# Fitting a minibinder to Immunity protein 50

Immunity protein 50 from Gilliamella apicola presents a chemically mixed site: polar and charged side chains on strands, bordered by glycine-containing loops and a hydrophobic helical patch. A binder has to cover the greasy parts without leaving buried polar groups unpartnered.

Target: MYWNELDGSFLLNKVFSNPVKINEIDIFDIRIDREGATVIITFDLIDELPDNPLPKWIKGYNRCRCGINCGCVSAIKIEGISTNMPAKIKIDKNDHYNEVSINGSTIYLYLKCTHIQFMGPSVYISN

Starting binder: GRFAMEVKKNMKPSNEPVPRRITVRNENGEVIEKIVSKLPSAEIARILDILYDSFREVFPDETLIVEVEDI

Predicted starting complex, target first:
Amino acid sequence: MYWNELDGSFLLNKVFSNPVKINEIDIFDIRIDREGATVIITFDLIDELPDNPLPKWIKGYNRCRCGINCGCVSAIKIEGISTNMPAKIKIDKNDHYNEVSINGSTIYLYLKCTHIQFMGPSVYISN
Amino acid sequence: GRFAMEVKKNMKPSNEPVPRRITVRNENGEVIEKIVSKLPSAEIARILDILYDSFREVFPDETLIVEVEDI
């Protein structure tokens, strides 16, 4: 599955010449919002950078920040929160719900939701 | 130039997820995004904020028309 298949991926399609496969991420933040029953996960793509940057983007970027807004979450499990959370992400969609599974050396996250909205990308420099 | 989204809501507010469609059109009437899902009102507002942030980067001088409808 590709990030480009999610709703809200219009900017992703503009700044990447090729579809971006859902695979490895480095989790930055996990936010649980009771209202809407929403979970927002923000992360950097591992080994993927935009090759068609917008004119206003900073030059020399080496990081690509994305996110997913998971709406109407009916189940969530999180273990292993730490300050460095590289992981493999999988999204399984069916007619009734979506399953998001994140498995890393320290982090485990599972959630069930009805809608996933892609967020970003944005770019930055990390030294 | 200034980016804008003009939102037209033809929906009944609900705390429950109900079938809804969000359609984004440019000034020429072309559909650039369509979202069909079961969405409560709070999630609609969040999605619109996400769309605003993304589209202002791509269409910095345009007004987009966003329709939200129960289906």

All structures and outcomes here are computed, and none has been tested experimentally. Each design makes swaps in the parent, the best binder so far, and is compared with it.

## The binder's third strand and the start of its helix

Checked in silico, I35F with F59L looks like a downgrade. In the parent, strand residue I35 rests against target D7 and H115, and loop residue F59 meets target F10. Adding bulk at one and removing a ring at the other may spoil the fit, though the variant cannot be placed reliably.

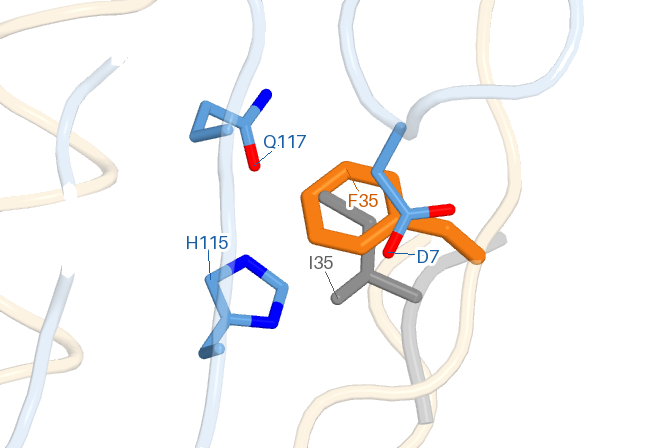
I35F beside target D7, H115 and Q117, with the old side chain gray, the new one orange and target residues blue. The close-ups each come from a single predicted structure, whose polar contacts are dashed; the description keeps to bonds found in a majority of the models.

The modelled interface after A4S, P13E and E43D is plausibly less stable. Only E43, on the helix, had steady contacts, hydrogen bonding to target T38 and N69. The shorter aspartate may not reach them, but its position is uncertain.

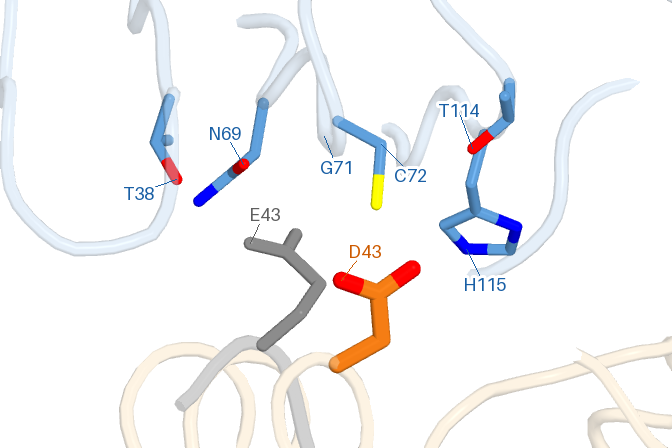
E43D near target T38, N69 and G71.

Where K34N, S37Q and R46Y are made, predicted affinity slips and the binding mode becomes unclear. Strand residues K34 and S37 lay near target D7 and H115, respectively. Helix residue R46 formed a salt bridge with target D33, which neutral tyrosine cannot replace.

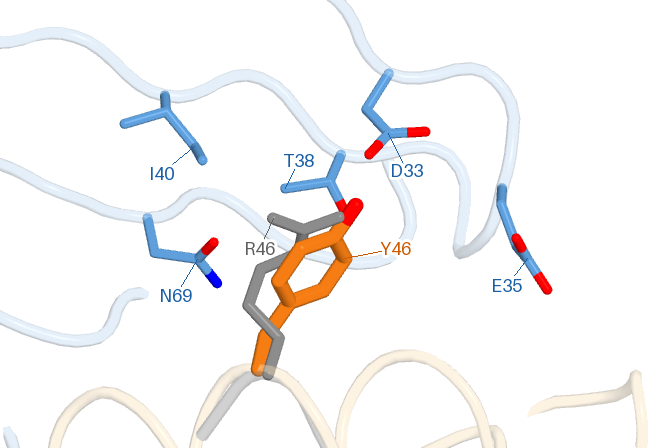
R46Y overlaid on the parent's pose, with target D33, T38 and I40.

The I32M and E33I variant loses much predicted strength against the parent. I32 only grazed target F10. E33 sat near the like charge of target D7 but hydrogen bonded to the target's G8 backbone. Isoleucine removes both repulsion and side-chain bonding capacity, and no dependable arrangement emerges.

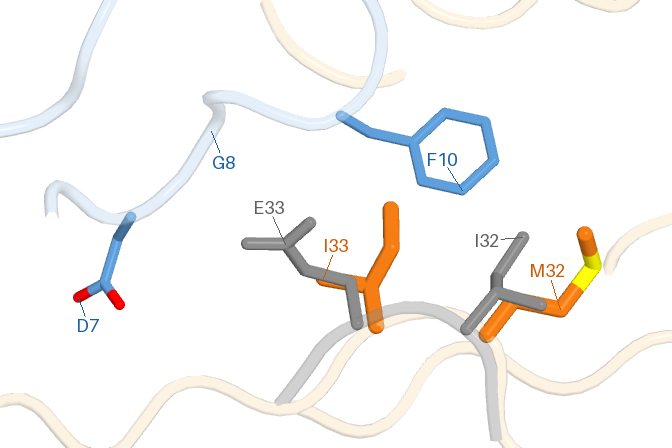
E33I and I32M overlaid on the parent's pose, with target D7, G8 and F10.

## The middle of the helix and its surroundings

As a pair, P17M and I50F appear to disfavor binding in the model. Loop residue P17 touched target C72, while I50 nestled against target N69, Q117 and M119. A rigid ring may fit that spot poorly, though the complex is too uncertain to tell.

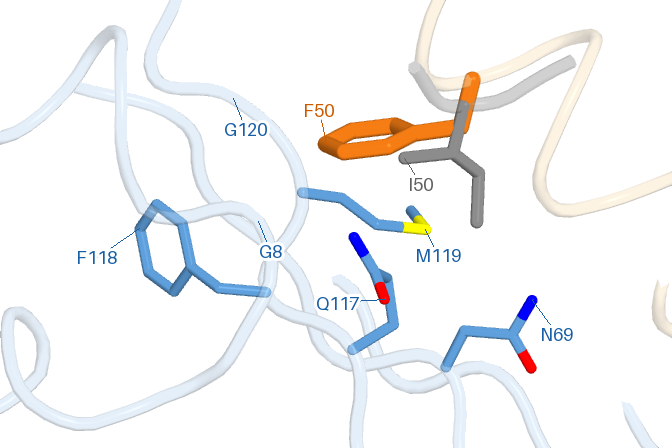
I50F near target N69, Q117 and M119.

For I47L with L51V, the prediction is a large loss of affinity. I47 lay against target H115 and Q117, and L51 brushed the latter. Both swaps preserve hydrophobicity, so shape may matter, but there is no trustworthy geometry to inspect.

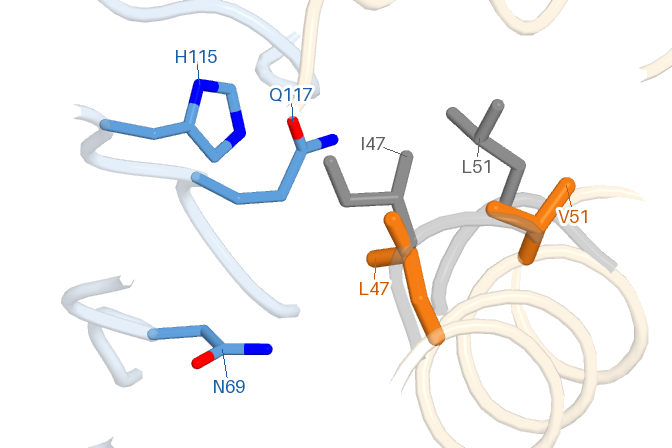
I47L and L51V near target N69, H115 and Q117.

In silico, I50E with E57M looks like a steep downgrade, without a settled placement. E57 only skimmed target L11, L54 and W57. Glutamate at 50 would bring charge against target M119, a likely cost if buried.

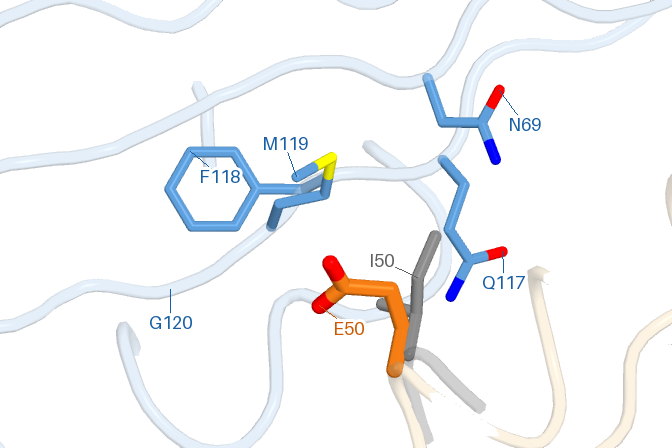
I50E near target N69, Q117 and M119.

After I35V, L51F and F55P, the computed interface is plausibly far less stable, and its geometry is unresolved. The swaps trim the side chain facing target D7, enlarge one near target Q117 and remove a ring touching target F10. Proline may also break the helix.

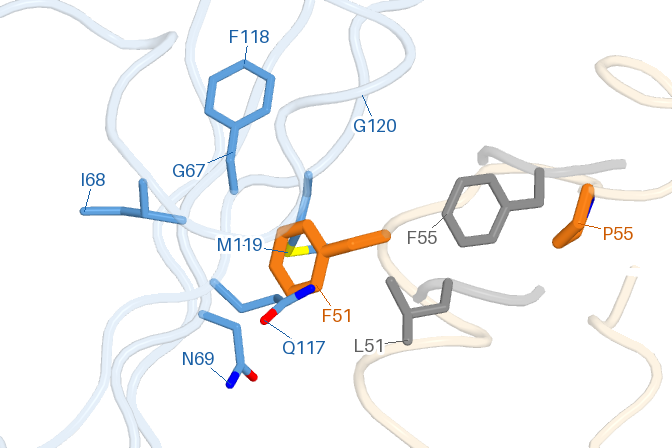
L51F and F55P overlaid on the parent's pose, with target N69, Q117 and M119.

With P17I and I50Y, expected affinity falls sharply and docking is uncertain. The proline beside target C72 is replaced again, and another ring faces target M119. Either loop flexibility or crowding could be responsible.

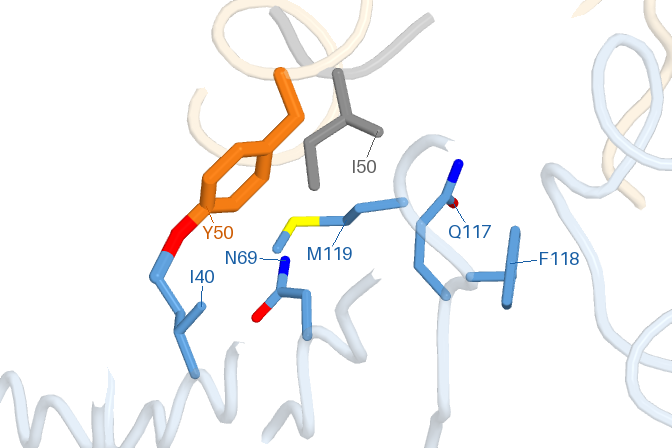
I50Y near target I40, N69, Q117 and M119.

The S37K and I47Q variant loses predicted strength and lacks a reliable orientation. Both original residues leaned on target H115. Long, polar replacements may cover its ring less snugly.

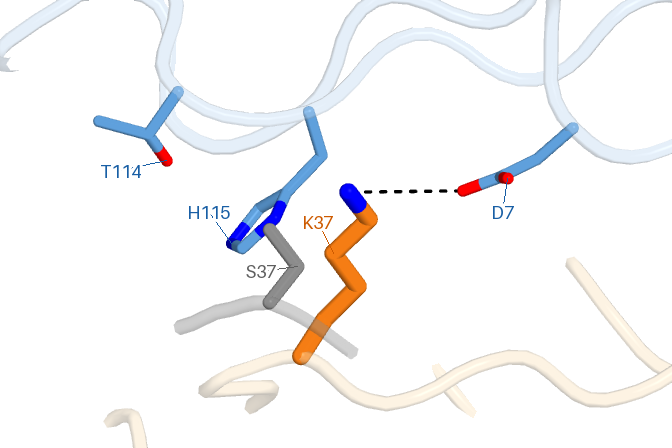
S37K near target D7, T114 and H115.

Together, I35N, I50H and V58L appear to disfavor binding, with no clear modelled fit. The isoleucines facing target D7 and M119 become polar, while V58, which met target F10, L11 and K14, grows. Position 50 has never changed alone, so a preference for isoleucine remains an inference.

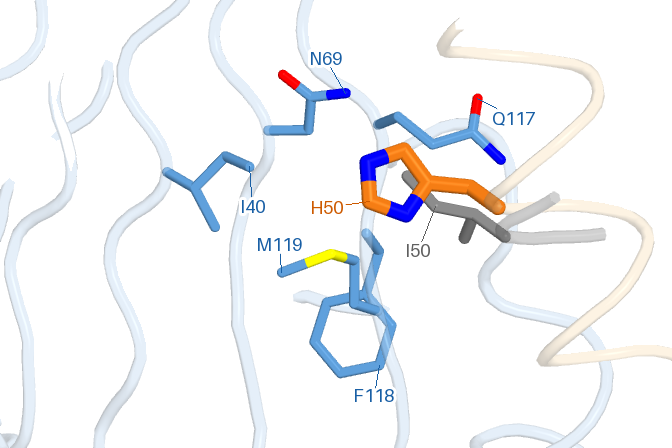
I50H near target N69, Q117 and M119.

## Contacts along the target's loops

For E43N, F55I and I65T, the prediction is a large gain of affinity. N43 trades glutamate's bonds to target T38 and N69 for one to the target's G36 backbone. I55 still meets target F10, and T65, on the fourth strand, makes no steady contact. The binder's I47 backbone now bonds to target Q117, and L39 takes over from P17 against target C72.

A neutral amide can donate a hydrogen bond where a carboxylate cannot, which might explain the contrast with E43D, though neither swap was isolated. All three swaps carry forward into the new parent.

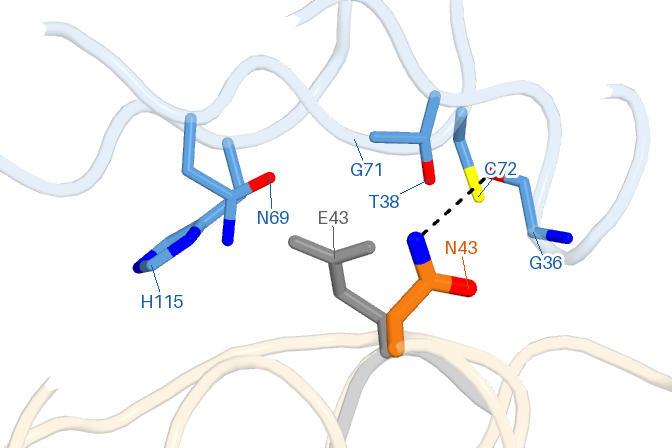
E43N near target G36, T38 and N69.

Checked in silico, E33H with V36L looks like a downgrade. H33 keeps the bond to target G8 and adds contact with target D7 and F10, which the binder's L51 now also meets. Strand position 36 remains peripheral. These added contacts do not explain the loss.

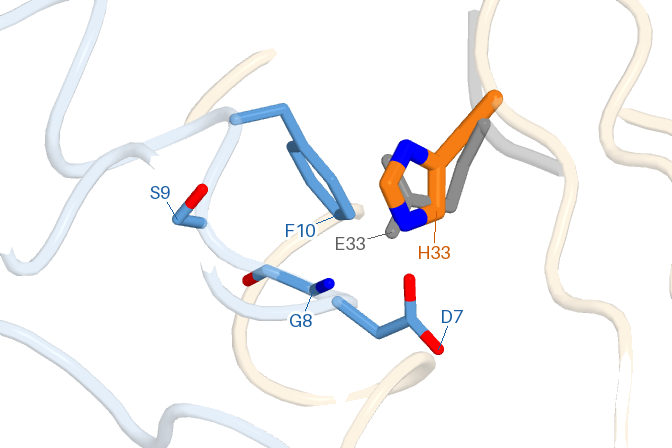
E33H beside target D7, G8, S9 and F10.

The modelled interface after V36L, N43H and E57D is plausibly much less stable, with no firm placement. Histidine may not reproduce N43's bond to target G36. In this parent, E57 touches target L11 and forms a salt bridge with target K56, which aspartate may struggle to reach.

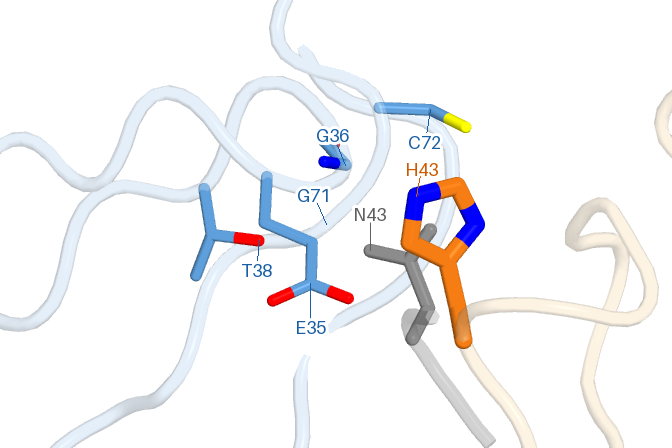
N43H near target E35, G36 and T38.

Where E33D, L51I and E57R are made, predicted affinity plunges and the pose is unreliable. The acid bonding to target G8 shortens, and the lightly engaged position 51 changes shape. Arginine at 57 would put like charges together at target K56.

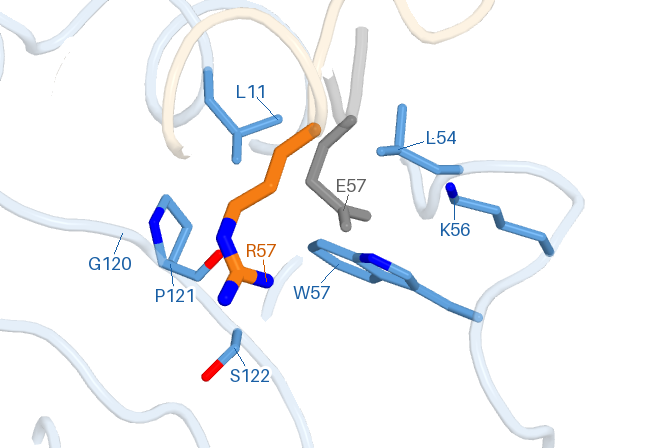
E57R overlaid on the parent's pose, with target L11, K56 and W57.

The L39K, A42G and L51I variant loses considerable predicted strength and docks ambiguously. Strand residue L39 covered target C72 and H115, and A42 touched target E35. Lysine adds charge to a packing contact, while glycine removes a methyl group and may loosen the helix.

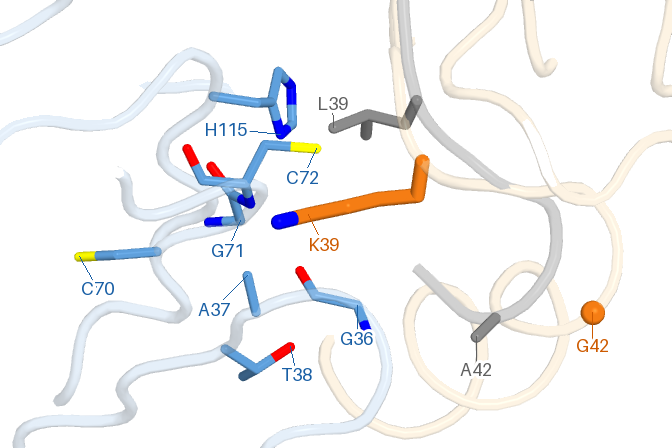
L39K and A42G near target T38, C72 and H115.

## The far end of the helix

As a pair, R2P and S54Q appear to favor binding in the model. Loop position 2 makes no steady contact before or after. S54 touched target F10, whereas Q54 also meets target L11 and hydrogen bonds to the backbones of target G8, F118 and G120. Its longer reach and amide tip plausibly help, although P2 may contribute.

Elsewhere, the binder's E33 gains a bond to the target's S9 backbone, R46 gains contact with target I40, and L39 leaves target C72. Both swaps join the parent.

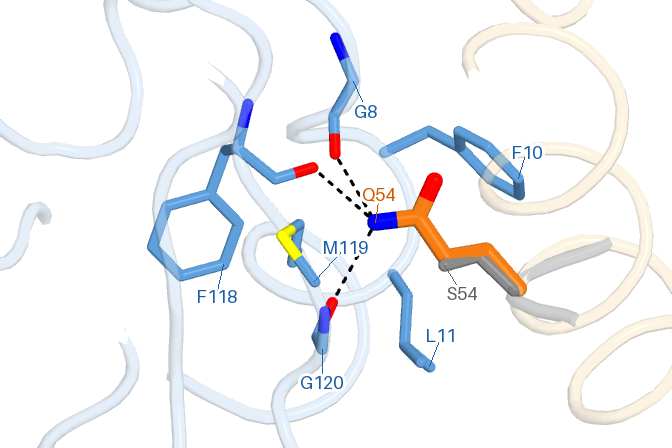
S54Q among target G8, F10, L11, F118 and G120.

For I47N with V58Y, the prediction is a large loss of affinity. N47 bonds to target N69 and H115 but gives up target Q117. Y58 keeps target L11 and reaches target G120 and the P121 backbone, abandoning target F10 and K14. The binder's S37, A42 and Q54 also lose packing, suggesting that the new bonds come at the expense of overall fit.

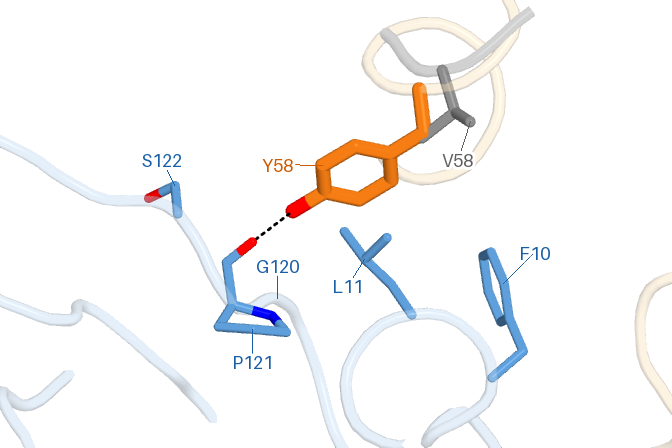
V58Y with the old binder overlaid on the new pose, near target F10, L11, G120 and P121.

## What the site asks of a binder

The best design carries R2P, E43N, S54Q, F55I and I65T. It has a confidently modelled interface and is predicted to bind far better than the start.

Final binder: GPFAMEVKKNMKPSNEPVPRRITVRNENGEVIEKIVSKLPSANIARILDILYDQIREVFPDETLTVEVEDI

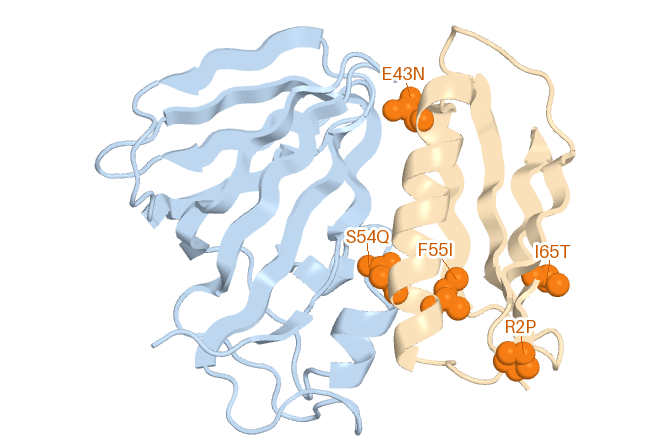
The final complex, with the target pale blue, the binder pale orange and side chains that differ from the start as orange spheres.

Because swaps came in groups, individual preferences are tentative. The predictions favor neutral amides that reach the target's backbone: N43 at target G36, and Q54 at target G8, F118 and G120. They favor aliphatic side chains at I47 and I50 over target Q117 and M119, and at I55 and V58 around target F10.

They also support keeping R46 paired with target D33, despite nearby target R31, and E33 bonded to target G8 and S9. E57 ends up against target L11 and W57, while the binder's I35, S37 and L39 cover target D7 and H115.

Designs fare worse in the predictions when they include rings or charge at 50, polar residues at 47, proline or glycine in the helix, or shortened acids. Extra contacts alone do not assure a better predicted binder.